Interviewer: The target is a ricin B lectin domain-containing protein from Mycobacteriaceae: MSVTVPAGIQEHTRVVRLQGGGLRFLDVVDGRIVTRPFGAVDAQHWRIVDIGGGLCVVEQVSSGRLLDTTGNRAVIRPRRDDDSQRWRLEDLGGGFVTLEQVSSGRFLEAGVDGDFPVVTRPPGDNEQTWRLGDP

The starting design is an 88-residue minibinder: MSMKRLIRMAMFLVEDLIYKVGKNHPKAKKLMEIGKDLLDKAENSPDEEIKEGFKEFMEELEEAFKELKEFSDEFRDEYDFIKEQAKQ

Backbone model:
């Protein structure tokens, strides 16, 4: 393998799956972010790009679009260099994280029924814990 | 860390087991039912009232992974993390 991962600030990206409860993974259907069962290979791969200060952007690998919101609904959008597309990733330990949107202070949260929409909500004990997984 | 969040973290391990052995496996079904019951109780009860039930749940989870030969280093690391958080 000839690829070398640079150290320090140059090692600022990681491709993951973002698992919510119910064996469901962050995904996109018709431009809307939802969770779906494992199986949507490229649509369920997200590039976490460290931009310093505990902040990141979250890029869907398949589309090149960034995690964003309209109102409190999670969507993907082209990069626009806006706080709506910047997220504070907190490492809870054990592979578990939260994602707080900089523009709103709300946390990425998985819906538990219906079409399993992903939204942002104020901090709480609901489905705001995500597990980082290998692609 | 709240008991509700800890129960949700443990449910990720139950779902890992379901992925490996199937949702209809008796041990997986039992653990899912216990986890859901604890989560429901956590909505309406102080954390202190949930701690003993959670401890028993974690022991059952560990035993299931051992019996089904799924007790890996990766499982151990997540399991131990969750248990340590529950002491606080």
């Amino acid at each position: 393998m000839s690829v070398t991962v640079p150290a320090g600030i140059q090692e600022h990206t990681r491709v993951v799956r973002l698992q919510g409860g119910g064996l469901r993974f962050l995904d996109v259907v018709d431009g809307r972010i939802v969770t779906r069962p494992f199986g949507a290979v490229d649509a369920q791969h997200w590039r976490i790009v460290d931009i310093g200060g505990g902040l990141c952007v979250v890029e869907q690998v398949s589309s090149g679009r960034l995690l964003d919101t309209t109102g409190n609904r999670a969507v993907i959008r082209p990069r626009r260099d806006d706080d709506s597309q910047r997220w504070r990733l907190e490492d809870l330990g054990g592979g578990f994280v939260t994602l707080e949107q900089v523009s709103s202070g709300r946390f990425l949260e998985a819906g538990v029924d219906g079409d399993f929409p992903v939204v942002t909500r104020p901090p709480g004990d609901n489905e705001q814990t995500w597990r980082l997984g290998d692609p | 860390m709240s008991m509700k969040r800890l129960i949700r973290m443990a449910m990720f391990l139950v779902e890992d087991l379901i992925y490996k052995v199937g949702k209809n496996h008796p041990k997986a079904k039992k653990l899912m039912e216990i986890g859901k019951d604890l989560l429901d109780k956590a909505e309406n009860s102080p954390d202190e009232e949930i701690k003993e039930g959670f401890k028993e749940f974690m022991e059952e989870l560990e035993e299931a992974f051992k019996e089904l030969k799924e007790f890996s280093d990766e499982f151990r690391d997540e399991y131990d993390f969750i248990k340590e958080q529950a002491k606080q």

How does it sit?

Designer: Helix 1 makes most contacts. Its Met9 and Phe12 lie against the target's Phe96 and nearby strand residues, Glu15 hydrogen-bonds to the target backbone at Gly22 and Leu23, and Lys4 and Arg8 meet the target's Asp125–Glu127 loop. The binder's Asp16 and, from helix 4, Glu78 form salt bridges with target Arg131, while its Phe81 covers target Leu92, Gly93 and Gly94. All structures and outcomes here are computed, with no measured affinities behind them.

Interviewer: What happens with leucine in place of the binder's Glu74?

Designer: Predicted affinity decreases. Neither side chain at this helix 4 position keeps a steady hold on the target, so the contacts don't explain the loss.

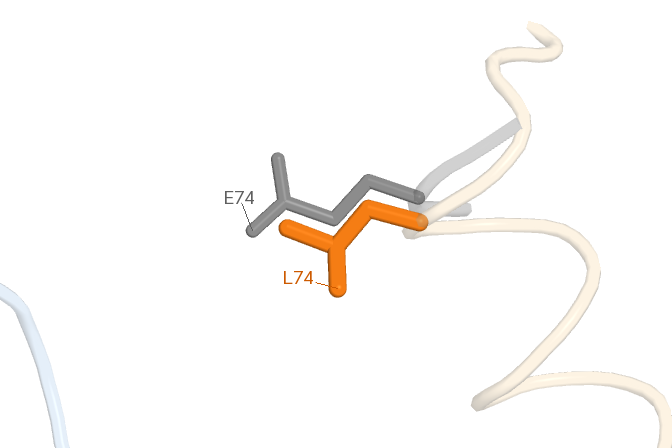
Leucine in place of Glu74, with the old side chain gray and the new orange; target residues, blue in these close-ups, are too distant to appear. Throughout, dashed lines are the polar contacts of just the one model drawn; the discussion ignores those that don't recur across predictions.

Interviewer: And arginine in place of Lys4?

Designer: Predicted affinity is essentially unchanged. Arginine preserves the positive charge and the hydrogen bond to target Asn126, though it no longer rests against Asp125.

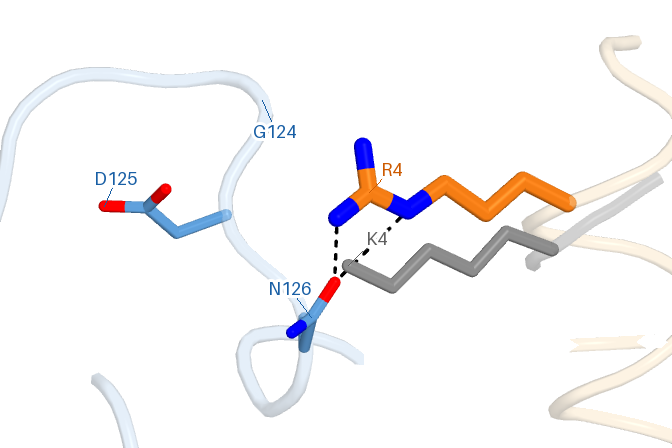
Arginine in place of Lys4, beside target Gly124, Asp125 and Asn126.

Interviewer: What about glutamine in place of Leu13, with glutamate in place of Asp16?

Designer: The pair makes little difference to predicted binding. Leu13 only grazes target Arg131, and glutamine finds no lasting contact. Glu16 retains the salt bridge to Arg131, suggesting that a longer acid can do the same job.

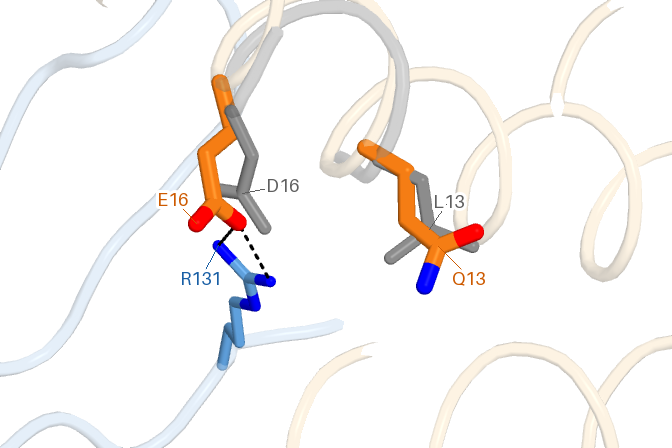
Glutamine in place of Leu13 and glutamate in place of Asp16, near target Arg131.

Interviewer: Tyrosine in place of Lys4, with glutamine in place of Phe81?

Designer: This variant is predicted to impair binding. Tyr4 lies against target Asp125 and Asn126 without lysine's hydrogen bond, and the binder's Ser2 and Arg8 lose their bonds to Asp125. Gln81 still touches the target's glycines but lets go of Leu92. Either substitution could be responsible.

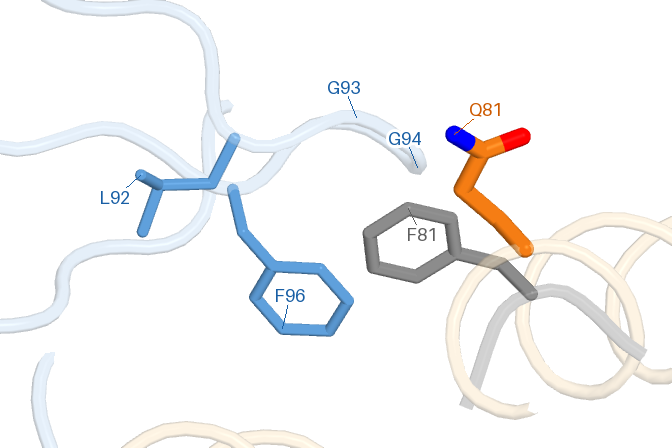
Glutamine in place of Phe81, by target Leu92, Gly93, Gly94 and Phe96.

Interviewer: How does tyrosine in place of Asp77 fare?

Designer: Predicted affinity holds level. The ring reaches from helix 4 to target Gly94, where aspartate has no steady contact, but that added touch brings no evident benefit.

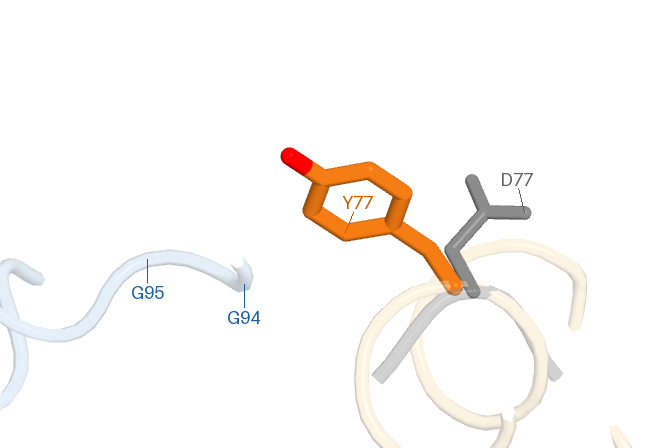
Tyrosine in place of Asp77, near target Gly94 and Gly95.

Interviewer: And tyrosine in place of Phe12?

Designer: Predicted affinity decreases. The ring still sits against target Gln19, Gly20, Phe96 and Arg131, and tyrosine adds hydrogen bonds to the backbone of Gln19, Gly21 and Thr129. Perhaps those bonds don't repay the cost of stripping water from a hydroxyl and fitting it into a snug site.

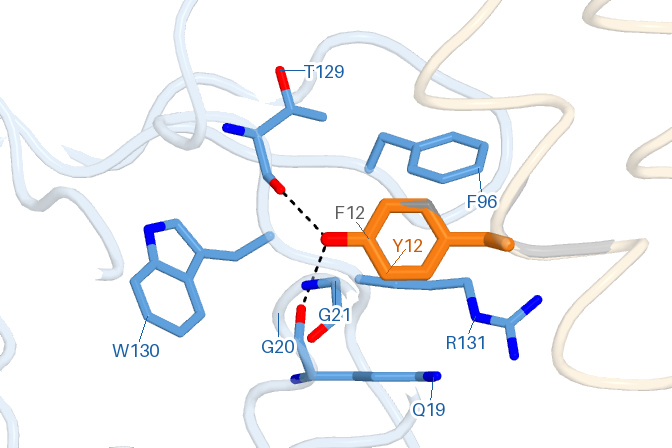
Tyrosine in place of Phe12, among target Gln19, Gly20, Gly21, Phe96, Thr129 and Arg131.

Interviewer: What does serine in place of Asp16 do?

Designer: It is predicted to impair binding severely. The short, neutral serine loses the salt bridge to target Arg131, and farther along the binder, Ser2, Lys4 and Arg8 lose hydrogen bonds to target Asp125 and Asn126. Since the glutamate variant is tolerated, a negative charge here probably helps position the whole helix.

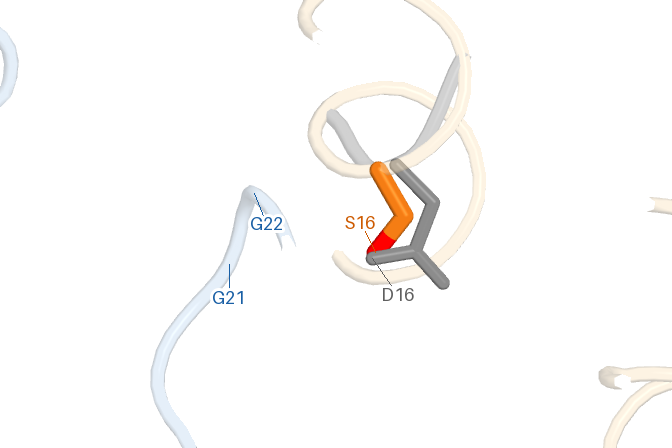
Serine in place of Asp16, with the old binder laid onto the new pose, near target Gly21 and Gly22.

Interviewer: Leucine in place of Phe12?

Designer: Predicted affinity decreases sharply, and the binder has no reliable placement on the target. Leucine is hydrophobic too, but smaller and branched, so it may not fill the space between target Gly20, Phe96 and Arg131 as a flat ring does.

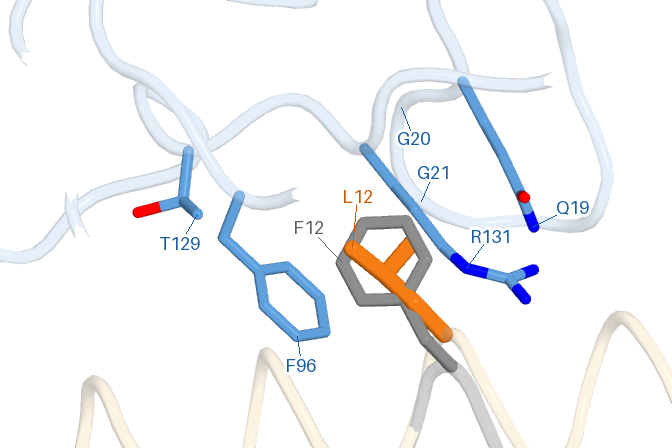
Leucine in place of Phe12, near target Gln19, Gly20, Phe96 and Arg131.

Interviewer: What about asparagine in place of Arg5, with tyrosine in place of Phe12?

Designer: Together they are predicted to impair binding greatly. The modelled arrangement is too uncertain to read new contacts from. Tyr12 alone costs less, which suggests that the position 5 substitution adds to the damage, although Arg5 only skims target Leu92, Thr98, Gly124 and Thr129.

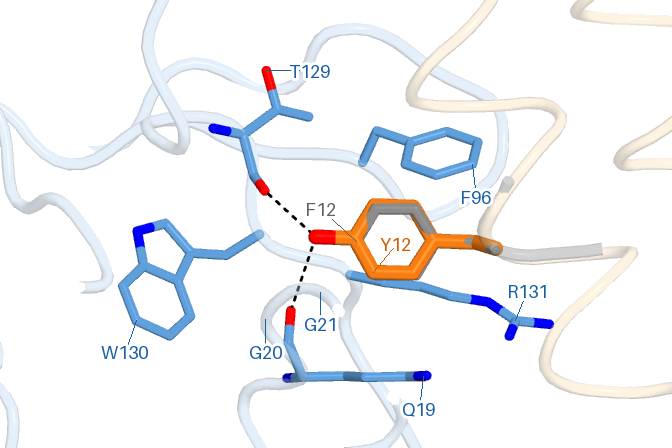
Tyrosine in place of Phe12, near target Gln19, Phe96, Thr129 and Arg131.

Interviewer: And lysine in place of Phe81?

Designer: That is predicted to impair binding. Like glutamine, lysine keeps target Gly93 and Gly94 but misses Leu92, and the binder's Met9 also slips off Leu92 and Thr129. This patch seems to suit a broad nonpolar side chain better than a flexible polar one.

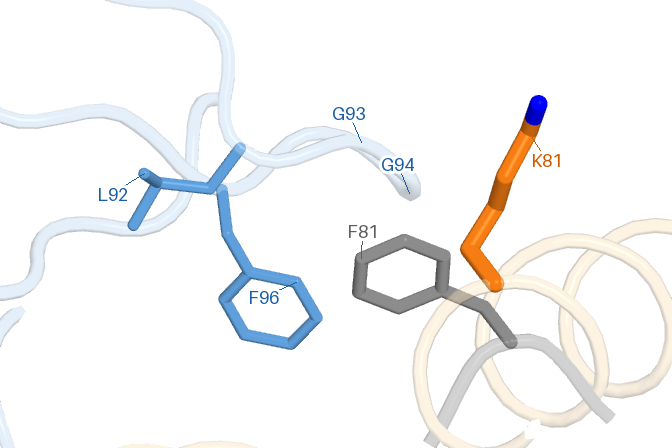
Lysine in place of Phe81, by target Leu92, Gly93, Gly94 and Phe96.

Interviewer: Asparagine in place of Lys4?

Designer: There is no appreciable shift in predicted affinity. Asparagine stays against target Asp125 while giving up the charge and the hydrogen bond to Asn126, so neither appears essential.

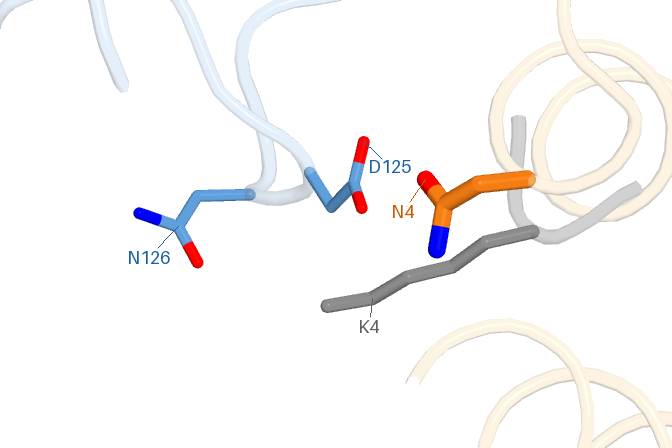
Asparagine in place of Lys4, beside target Asp125 and Asn126.

Interviewer: What happens with lysine in place of Arg5?

Designer: Predicted affinity decreases. Lysine settles against target Asp125 instead of brushing the surface around Leu92 and Thr129, and the binder's Lys4 loses its bond to Asn126. Arginine's shape may matter beyond its charge, though such light contacts explain little.

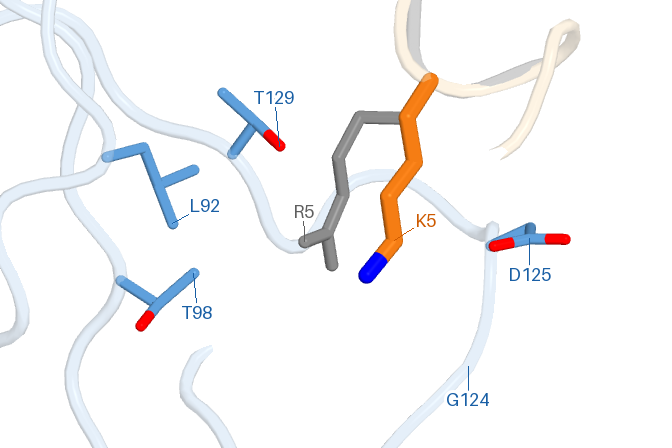
Lysine in place of Arg5, near target Leu92, Thr98, Gly124, Asp125 and Thr129.

Interviewer: Asparagine in place of Arg8, with phenylalanine in place of Glu15?

Designer: Predicted affinity decreases steeply, and no dependable pose emerges. Asparagine cannot reproduce Arg8's salt bridge with target Glu127, and phenylalanine's side chain cannot hydrogen-bond to the backbone of target Gly22 and Leu23. The blame can't be divided between them.

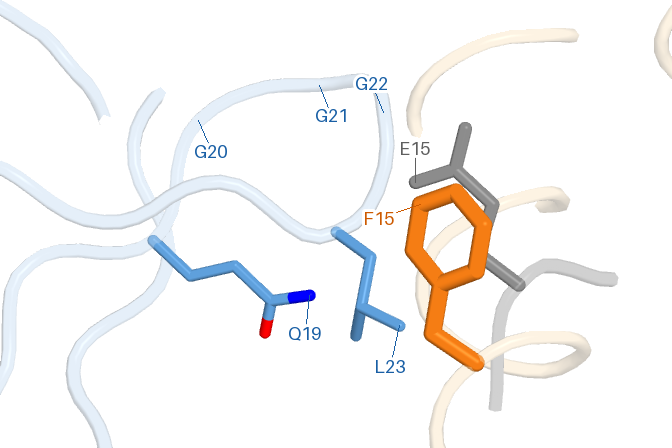
Phenylalanine in place of Glu15, near target Gly21, Gly22 and Leu23.

Interviewer: And arginine in place of Glu15, with leucine in place of Glu78?

Designer: This combination is predicted to impair binding heavily, leaving the binder's position uncertain. It removes both the acid bonded to the target's Gly22–Leu23 backbone and an acid paired with target Arg131. Arginine donates hydrogen bonds where glutamate accepts them, a plausible mismatch, but neither substitution is isolated.

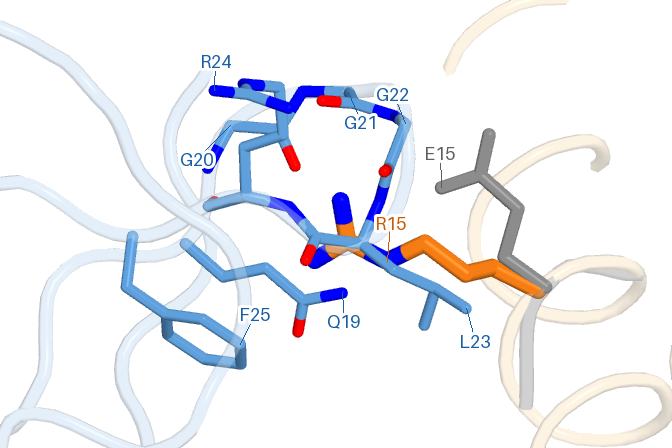
Arginine in place of Glu15, with the variant laid onto the earlier design's pose, near target Gly21, Gly22, Leu23 and Arg24.

Interviewer: What about aspartate in place of Glu15?

Designer: Predicted affinity increases, and this variant becomes the parent sequence. Aspartate keeps the hydrogen bonds to the backbone of target Gly22 and Leu23, dropping the contact with Gly21, while the binder's Glu78 now touches target Phe96. A shorter acid may make the same bonds with less flexibility to surrender.

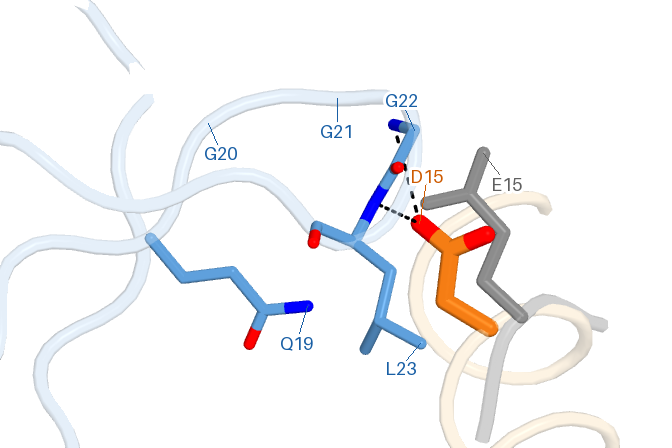
Aspartate in place of Glu15, beside target Gly21, Gly22 and Leu23.

Interviewer: On that parent sequence, alanine in place of the binder's Tyr19?

Designer: It is predicted to improve binding, so it is carried forward with Asp15. Alanine touches target Leu23 just as tyrosine does, and the binder's Ile18 now joins in. Removing the bulky ring may let this part of helix 1 settle closer, and alanine also favors helical structure.

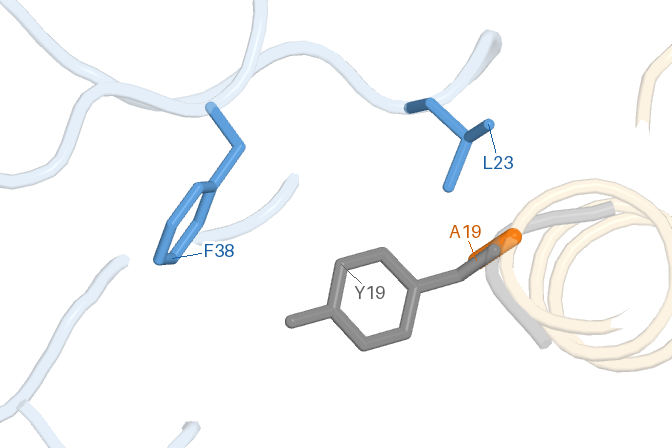
Alanine in place of Tyr19, near target Leu23 and Phe38.

Interviewer: And tyrosine in place of Asp77, with serine in place of Glu78?

Designer: Predicted affinity increases, and both join the parent sequence. Tyr77 gains a contact with target Gly94. Ser78 trades the salt bridge to target Arg131 for a hydrogen bond, stays against Phe96 and bonds to Gly94's backbone. The binder's Ile82 also reaches Phe96, and its Glu74 backbone bonds to Arg131, suggesting a closer fit for helix 4. Tyr77 alone is neutral in the starting design, but serine never appears alone, so the gain belongs to the pair.

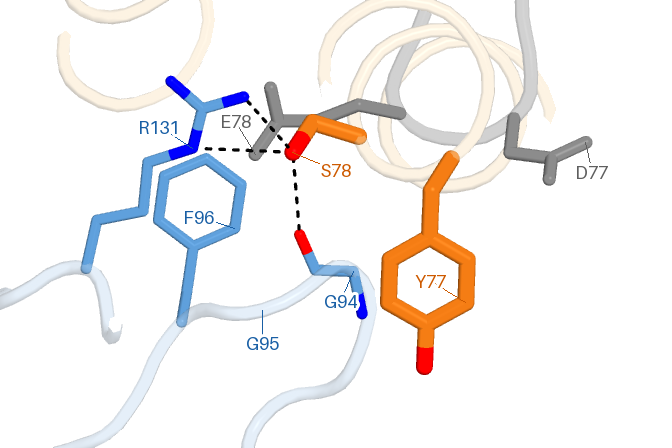
Tyrosine in place of Asp77 and serine in place of Glu78, by target Gly94, Gly95, Phe96 and Arg131.

Interviewer: Which design comes out best overall?

Designer: The one combining Asp15, Ala19, Tyr77 and Ser78. Its interface is confidently modelled and its predicted binding is far better than the starting design's, although its Glu74 sits near the like-charged target Asp134.

Its sequence is: MSMKRLIRMAMFLVDDLIAKVGKNHPKAKKLMEIGKDLLDKAENSPDEEIKEGFKEFMEELEEAFKELKEFSDEFRYSYDFIKEQAKQ

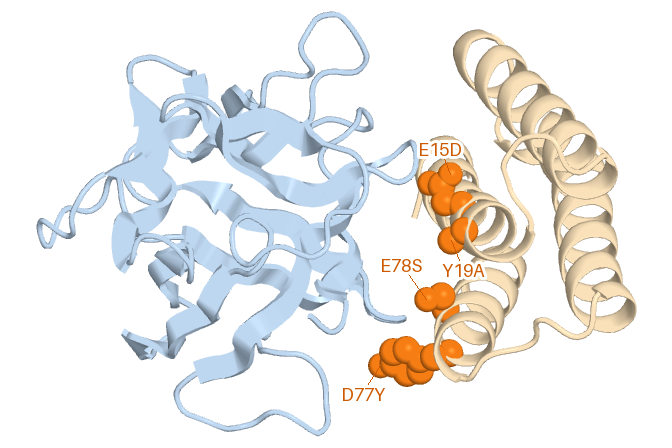
The final complex, with the target pale blue, the binder pale orange and the side chains that differ from the start as orange spheres.

Interviewer: So what does this target want from a binder?

Designer: On helix 1, the predictions favor phenylalanine at 12 against target Phe96, an acid at 16 for target Arg131, aspartate at 15 for the target's Gly22–Leu23 backbone, and a small residue at 19. They favor keeping Arg5, while position 4 accepts lysine, arginine or asparagine. Arg8 and Met9 make contacts throughout the improved design's polar and nonpolar patches, respectively, but neither is varied alone. On helix 4, the predictions favor Phe81 over target Leu92, and Tyr77 with Ser78 beside target Gly94.

They disfavor leucine or tyrosine at 12, losing the charge at 16, lysine at 5 or 81, and leucine at 74. Bulky replacements at 15 also look risky, though they appear only in pairs. Here, a side chain's fit seems to matter more than the contacts it adds.